# Editing a minibinder against the FAD-binding domain of UDP-N-acetylenolpyruvoylglucosamine reductase

The target is the FAD-binding PCMH-type domain of UDP-N-acetylenolpyruvoylglucosamine reductase from *Corynebacterium jeikeium*.

Target sequence: IGAAPAGVVECSSAEAVAQVVSFLDAHTQPLLIVGGGSNLVVGEGDEVSQLVVVLMSAGGGEGGVDKKGAAEKSAEGDVMIDRETGVVRAFAGVEWDQLVAATVEAGLGGLECLSGIPGSVGATPVQNVGAYGAEVAQVLRRVQLYDRTRGELEWVDPSALDLGYRYSNLKFTSRAVVTAVEFQLTTD

Starting binder: MSSSEIKIKMSEKEKRKIFEKAKKEGNVEKLKEAAKFFKTNWPDFSEEFKKEMTEAVKEFAKKNR

Co-folded model of the target and the binder:
Amino acid sequence: IGAAPAGVVECSSAEAVAQVVSFLDAHTQPLLIVGGGSNLVVGEGDEVSQLVVVLMSAGGGEGGVDKKGAAEKSAEGDVMIDRETGVVRAFAGVEWDQLVAATVEAGLGGLECLSGIPGSVGATPVQNVGAYGAEVAQVLRRVQLYDRTRGELEWVDPSALDLGYRYSNLKFTSRAVVTAVEFQLTTD
Amino acid sequence: MSSSEIKIKMSEKEKRKIFEKAKKEGNVEKLKEAAKFFKTNWPDFSEEFKKEMTEAVKEFAKKNR
């Protein structure tokens, strides 16, 4: 926070995250992933100045009724909403509140109590974000992880995350990066 | 090879550090990978540095035949 990092690499897709992180890891370059749910490492200036920040951000896909938001089907795949099934998928770099707004506009139920929570979509399964008696775990369908140990992207079932109150087994680690999240919402 | 989904905000000095580290590790495949990654994903390299990367890969490959 106080010192500038060695560089910032912005990634707007899971494939981009996988390419950049696998490269940096293969070359033993210290990195900090932002937008995938890991806590920011805060240290003295020299330690931060050696880090490359990998920032997950939405690529600017157009929305349905809002120029920033999700649509029934985003062309770039930042957000996909299937109104018939209630399945919603979003890149980890999408802003959470924008996703919530898009699902409400689409007539889907399950995320409205989580409106106004700051941060990215990717952070929500890491801490099992919750408010007003609702938790993300209640509607999580599957989570896409980049596993830095295996060098692979894969979709996993929420049971693999050991979800609990404000907790997952991804919390306080950077070995697996959330790159996308999929929800099962109600259609009525 | 280049992707609009990757935007790099690093100085050339910092990019050189990553390449020089790969060179020190003595692994020809890592050196080729680094040179390709930088040329493809960081197109604003100086022509001087691009030539240095190309020459370094060639020289290292000859040593490790």
């Amino acid at each position: 926070i106080g010192a500038a990092p060695a560089g910032v690499v912005e990634c707007s897709s899971a494939e981009a995250v996988a390419q950049v992180v696998s490269f940096l890891d293969a070359h033993t370059q210290p990195l900090l992933i932002v937008g995938g749910g890991s806590n920011l490492v805060v240290g003295e200036g020299d330690e931060v100045s050696q880090l490359v920040v990998v920032l997950m951000s939405a690529g600017g896909g157009e929305g349905g009724v809002d120029k920033k938001g999700a649509a029934e089907k985003s062309a770039e795949g930042d957000v996909m909403i299937d109104r018939e099934t209630g399945v919603v998928r979003a890149f980890a770099g999408v802003e959470w509140d924008q996703l919530v707004a898009a699902t409400v506009e689409a007539g889907l139920g399950g995320l409205e109590c989580l409106s106004g929570i700051p941060g990215s979509v990717g952070a929500t399964p890491v801490q099992n974000v919750g408010a007003y008696g609702a938790e993300v775990a209640q509607v999580l369908r599957r989570v896409q992880l980049y596993d830095r140990t295996r060098g692979e992207l894969e979709w996993v079932d929420p049971s693999a995350l050991d979800l609990g109150y404000r907790y997952s087994n991804l919390k306080f680690t950077s070995r697996a990066v959330v790159t996308a999240v999929e929800f099962q919402l109600t259609t009525d | 090879m280049s992707s609009s989904e990757i935007k790099i905000k690093m100085s050339e000095k910092e990019k050189r550090k990553i390449f020089e580290k790969a060179k020190k590790e003595g692994n020809v495949e890592k050196l080729k990978e680094a040179a390709k990654f930088f040329k493809t994903n960081w197109p604003d390299f100086s022509e001087e540095f691009k030539k240095e990367m190309t020459e370094a890969v060639k020289e290292f490959a000859k040593k490790n035949r």

Nothing was measured in a lab: every structure and outcome here was computed.

## F37Y

The F37Y variant, built from the starting design, was predicted to be a much weaker binder. F37, in the binder's second helix, had packed against F23 on a target helix. With tyrosine there, the binder could not be placed reliably. The only addition was a hydroxyl, which suggests that this greasy spot had no room or hydrogen-bond partner for it.

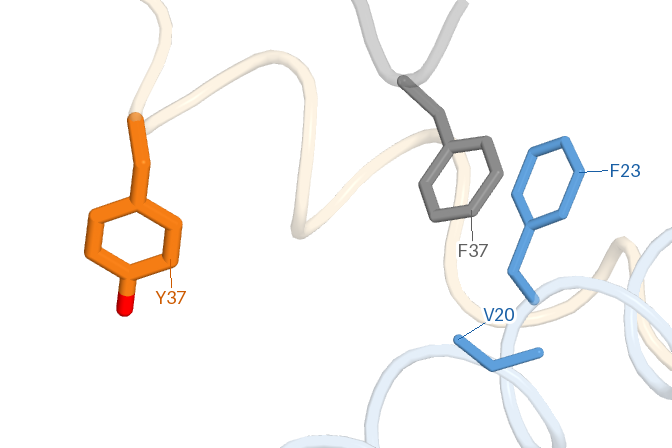
F37Y near target V20 and F23, with the variant laid onto the earlier pose, the old side chain gray, the new one orange and target residues blue. Throughout, dashed lines are the polar contacts of just the one model drawn; the discussion ignores those that don't recur across predictions.

## I6A/M10Q

Predicted affinity fell sharply with I6A/M10Q. Both positions lay on the binder's strand, where I6 had rested on target A16 and V20, and M10 on target G7 and V52. No dependable binding mode remained. Shortening one hydrophobic side chain and making the other polar probably stripped away nonpolar packing, though either edit could have been responsible.

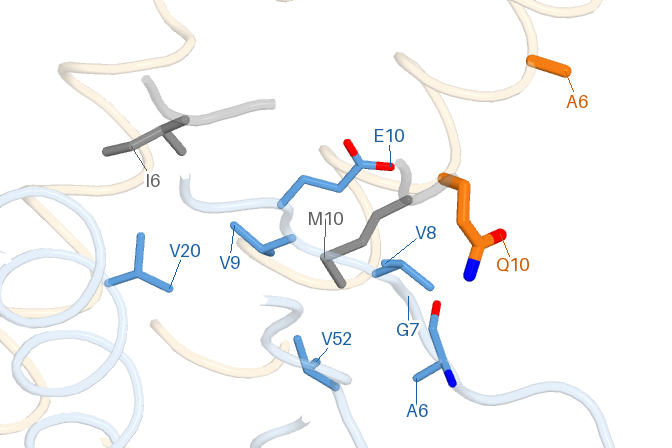
I6A/M10Q, with the variant laid onto the earlier pose, beside target A6 through E10, V20 and V52.

## I8K/K30L

Modelled binding for I8K/K30L was far below that of the starting design. Binder I8, on the strand, had packed against target V9. Binder K30, in the second helix, had hydrogen-bonded to the backbone of target A26 and lain against H27. The variant's placement was uncertain. It put a charge at a hydrophobic contact and removed a hydrogen-bond donor, and the two effects could not be separated.

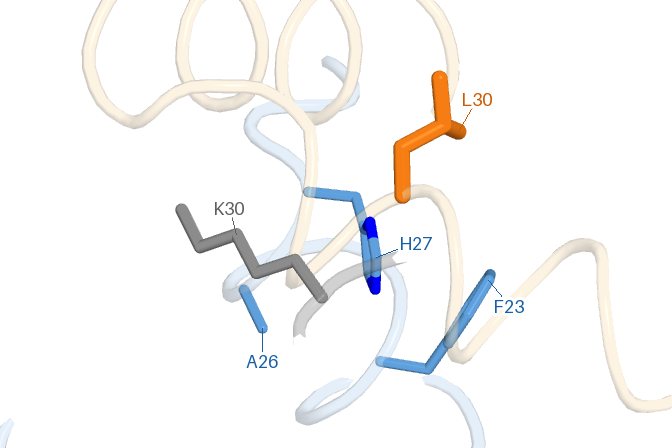
K30L, with the variant laid onto the earlier pose, near target F23, A26 and H27.

## I18H

Made from the starting design, I18H was expected to bind much more weakly. I18 reached from the binder's first helix to target F23, the ring also contacted by the second helix. Histidine left no trustworthy model of the complex. Its flat, polar ring was probably a poor substitute for an aliphatic side chain in this cluster.

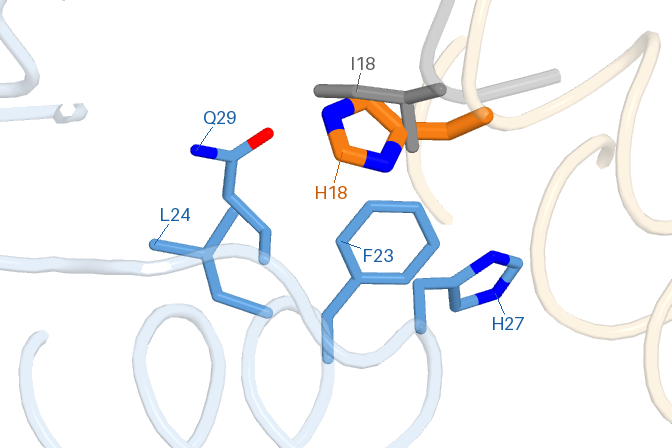
I18H beside target F23, L24, H27 and Q29.

## K9Y/F60L

Predicted affinity improved with K9Y/F60L, which became the best design so far. Binder K9 had formed a backbone hydrogen bond with V8 on the target's strand, packed against it, and made a salt bridge with target E10. Y9 kept both V8 contacts and replaced the salt bridge with a hydrogen bond. Binder I18 also gained packing on target H27.

Position 60, in the binder's third helix, had no consistent target contact before or after. Tyrosine may have suited the strand, or leucine may have adjusted the binder's fold, so neither edit could take the credit alone.

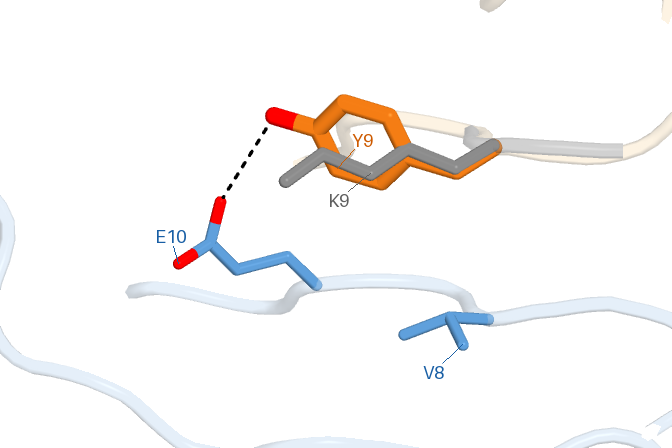
K9Y next to target V8 and E10.

## K30P/F37H

Computed binding strength for K30P/F37H was lower than for the best design so far. Binder K30 had held target A26 and H27, while F37 by now touched target V20 as well as F23. The binder moved to a different pose, in which P30 only grazed target V41 and V42 and H37 had no lasting contact. Proline cannot donate lysine's hydrogen bond and tends to disrupt helices, and histidine is more polar than phenylalanine. Either could have dislodged the second helix.

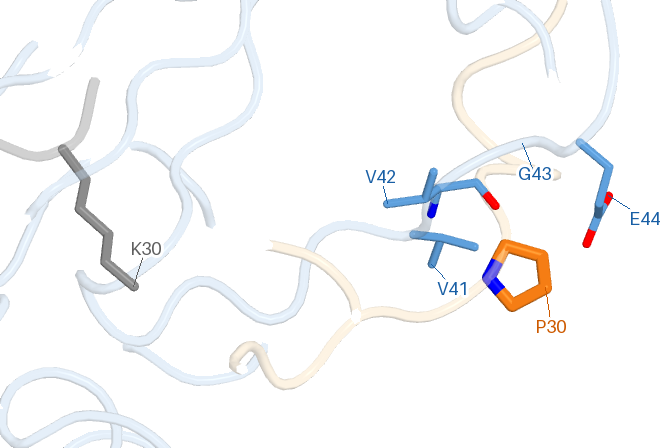
K30P, with the old binder laid onto the new pose, near target V41, V42, G43 and E44.

## E5L/F37V

Built from the best design so far, E5L/F37V was predicted to be a far weaker binder. E5, in the loop before the binder's strand, had made a backbone hydrogen bond with target S12 and had both hydrogen-bonded to and packed against S13. The variant had no well-defined position on the target. Leucine offered the serines no polar group, and valine was probably too short to replace F37 against target V20 and F23. The cost of each edit was unresolved.

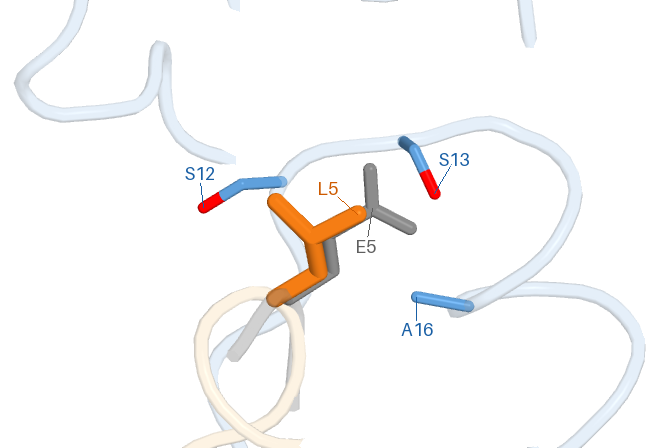
E5L near target S12, S13 and A16.

## F37A

Expected affinity dropped steeply with F37A. Removing the binder's ring took away the side chain that had covered target V20 and F23, and no convincing pose remained. Together with F37Y, this single edit suggested that the site needed hydrophobic bulk and was particular about its shape and polarity.

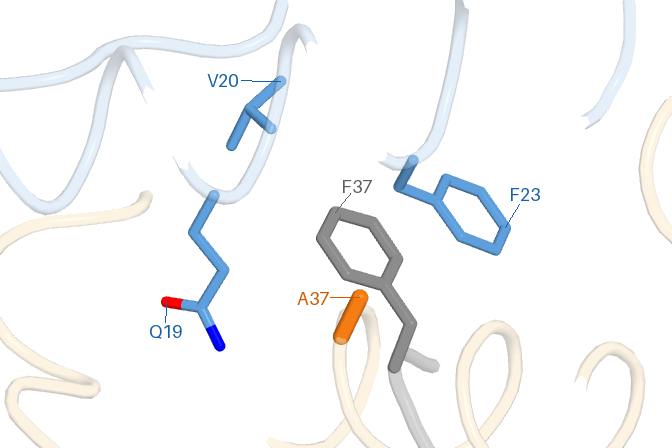
F37A beside target Q19, V20 and F23.

## K30Y

Binding for K30Y was computed to be much weaker than for the best design so far. The binder's lysine had reached the backbone of target A26, at the end of the target helix, while lying along H27. With tyrosine, the complex could not be modelled with confidence. Exposed carbonyls at a helix end suit a positive amine on a flexible chain, which a rigid, neutral ring probably could not imitate.

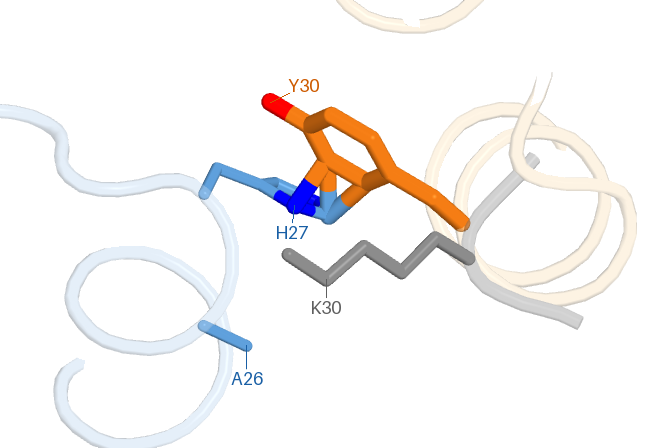
K30Y near target A26 and H27.

## K30Q/F37Y

The K30Q/F37Y variant came from the best design so far and was predicted to bind far less well. It altered the binder's contacts with target A26 and H27 and with V20 and F23, and yielded no reliable pose. Glutamine can donate a hydrogen bond but is shorter than lysine and uncharged. Since F37Y alone had already been very costly in the starting design, this pair said little about glutamine itself.

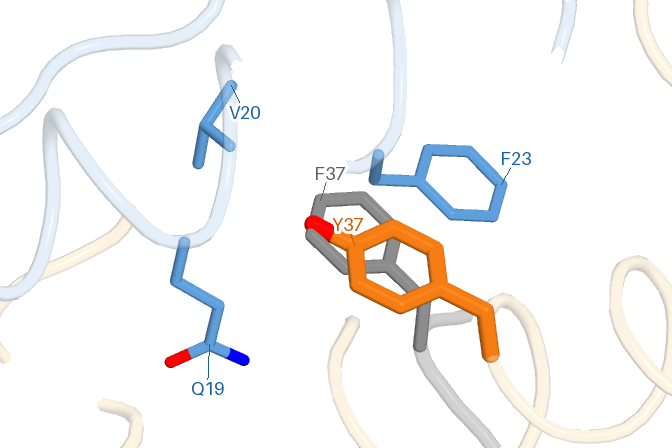
F37Y beside target Q19, V20 and F23.

## S2L/W42A

Modelled affinity rose with S2L/W42A, and it became the best design so far. Both positions lay in binder loops, and neither touched the target consistently before or after. Elsewhere, binder Y9 lost its hydrogen bond to target E10. These contacts did not explain the gain, although they suggested that this hydrogen bond was dispensable.

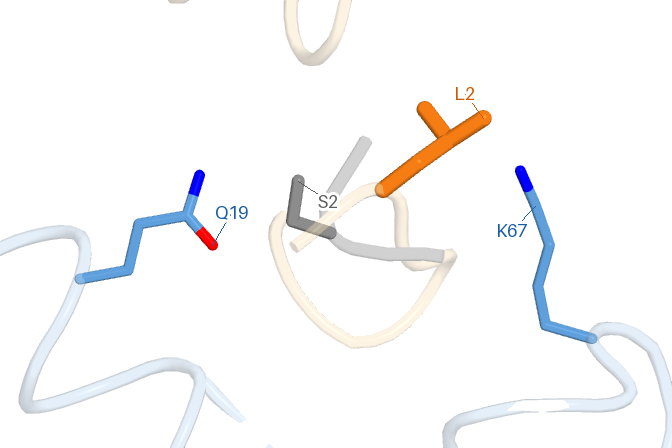
S2L near target Q19 and K67.

## K30V

Predicted binding strength for K30V lay far below that of the best design so far. Binder V30 lost the hydrogen bond to target A26 and only brushed H27. The effect spread: binder I18 stopped packing on target H27, and binder E33 lost its hydrogen bond to it. Lysine's reach and charged tip therefore seemed to support a whole group of contacts, which a short, branched side chain could not maintain.

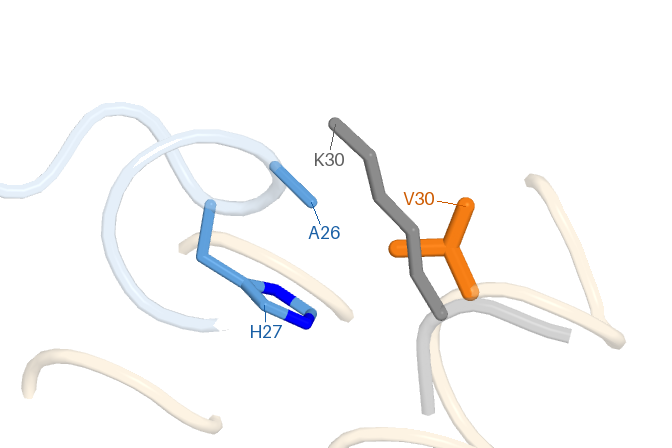
K30V beside target A26 and H27.

## I8L/Y9K

Made from the best design so far, I8L/Y9K was predicted to be neither stronger nor weaker, and it was not carried forward. Binder L8 packed on target V9 as isoleucine had. The restored K9 kept the backbone hydrogen bond with target V8 but lost the packing against it. Unless the edits offset each other, the strand tolerated a similar hydrophobe at position 8 and did not depend on tyrosine at position 9.

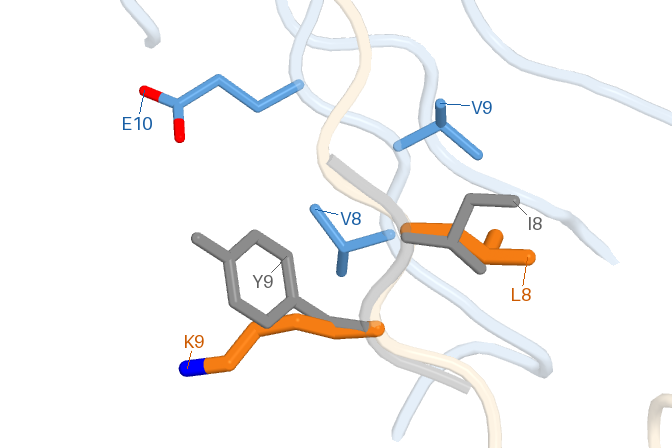
I8L/Y9K alongside target V8, V9 and E10.

## A34E

Computed affinity was severely compromised by A34E. The small alanine in the binder's second helix had sat directly against target F23. With glutamate, the binder adopted another pose, where E34 made only a glancing contact with target S174. A larger, charged side chain probably could not fit against the aromatic ring.

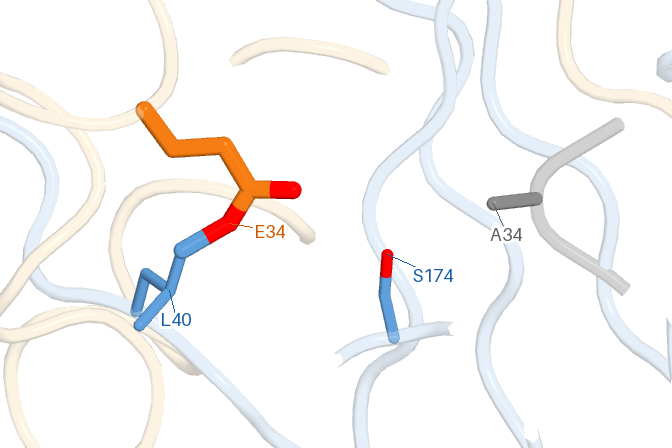
A34E, with the old binder laid onto the new pose, near target L40 and S174.

## E14N/F37T

Expected binding for E14N/F37T was much weaker than for the best design so far. E14, in the binder's first helix, had packed on target A6, and F37 on target V20 and F23. The pose changed, and neither new residue kept a stable contact. The small, polar threonine fitted the pattern of losses at position 37, so the effect of E14N remained unknown.

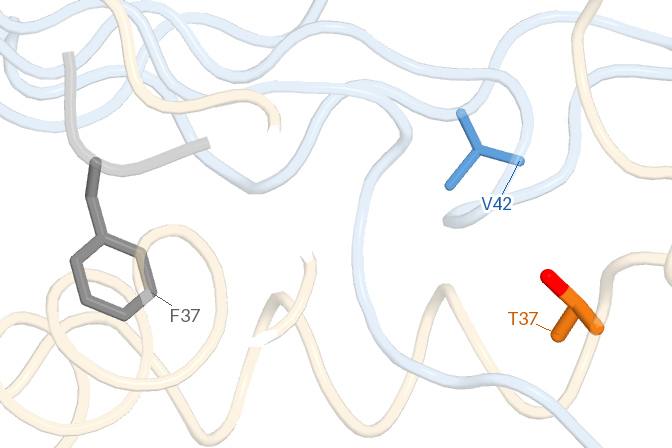
F37T, with the old binder laid onto the new pose, near target V42.

## E5D/M10S

The E5D/M10S variant, built from the best design so far, was predicted to be a much weaker binder. Binder E5 had engaged target S12 and S13, and M10 had packed on target G7, at opposite ends of the paired strands. No credible placement emerged. Aspartate kept the charge with less reach, while serine gave up a long nonpolar side chain. Either shortening might have loosened the pairing.

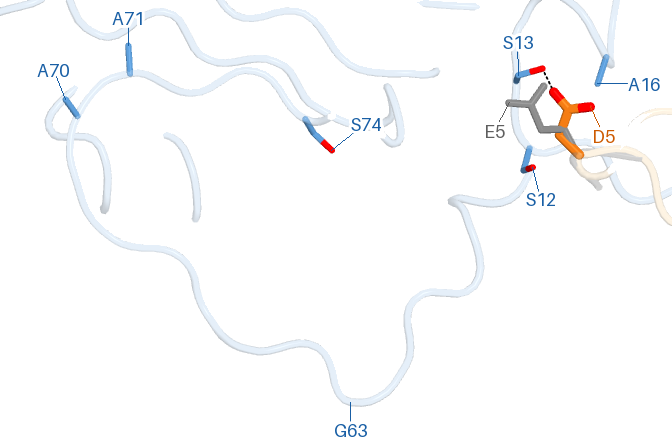
E5D with target S12, S13, A16, G63, A70, A71 and S74.

## N41Y

Predicted affinity improved with N41Y, and the edit was kept. N41, at the end of the binder's second helix, had only just reached target Q19, whereas tyrosine packed against it. Binder Y9 also gained packing on target E10, while binder F37 lost contact with target V20 and binder F38 with target F23. The larger ring probably covered enough of Q19 to outweigh those losses.

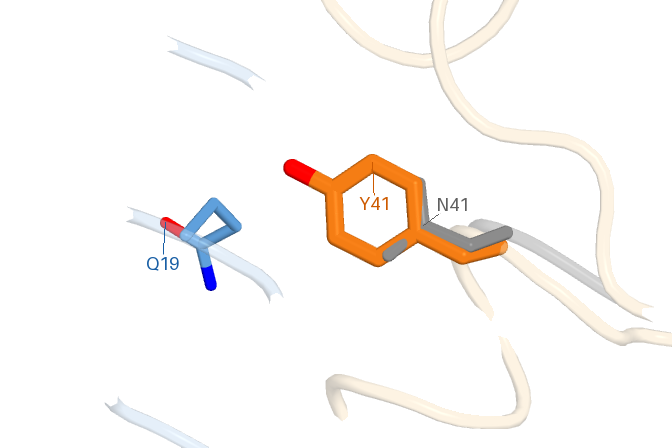
N41Y beside target Q19.

## The final design

The N41Y variant was the best design overall, carrying S2L/K9Y/N41Y/W42A/F60L. It was predicted to bind far better than the starting design, with a confidently modelled interface. In this complex, binder L2 packed on target E15, A16 and Q19, contacts that had not been evident when S2L was introduced.

Final binder: MLSSEIKIYMSEKEKRKIFEKAKKEGNVEKLKEAAKFFKTYAPDFSEEFKKEMTEAVKELAKKNR

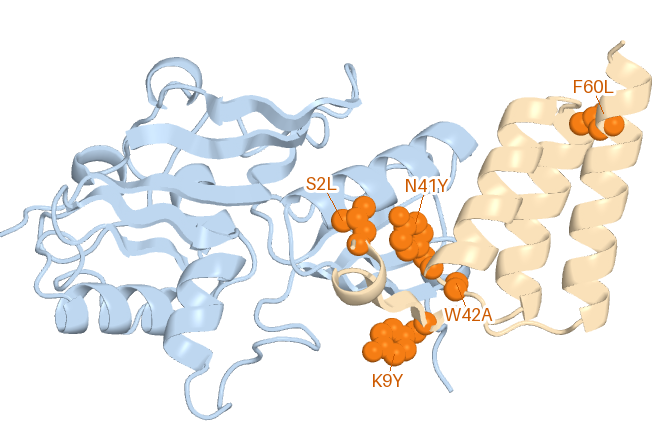
The whole final complex, with the target pale blue, the binder pale orange and side chains that differ from the start shown as orange spheres.

## What this target wants from a binder

The predictions favored a binder that paired a strand with the target's strand and enclosed F23 on the neighboring target helix. Backbone hydrogen bonds joined binder E5, K7 and Y9 to target S12, E10 and V8. Along that stretch, the favored designs kept glutamate at binder position 5 and hydrophobic side chains at 6, 8 and 10, though these positions were only edited in pairs. Position 8 accepted leucine, and position 9 appeared to accept lysine or tyrosine.

The clearest evidence came from single edits around target F23 and H27. The predictions favored aliphatic I18, small A34 and an unmodified phenylalanine at binder position 37. They also favored K30, whose reach to the backbone of target A26 seemed to stabilize the contacts of binder I18 and E33 with target H27. Gains appeared possible at the rim, where binder Y41 covered target Q19.

The edits to avoid were those that brought polarity or charge against target F23, shrank binder F37 or replaced binder K30. Every substitution tried at positions 30 and 37, alone or paired, lowered predicted binding.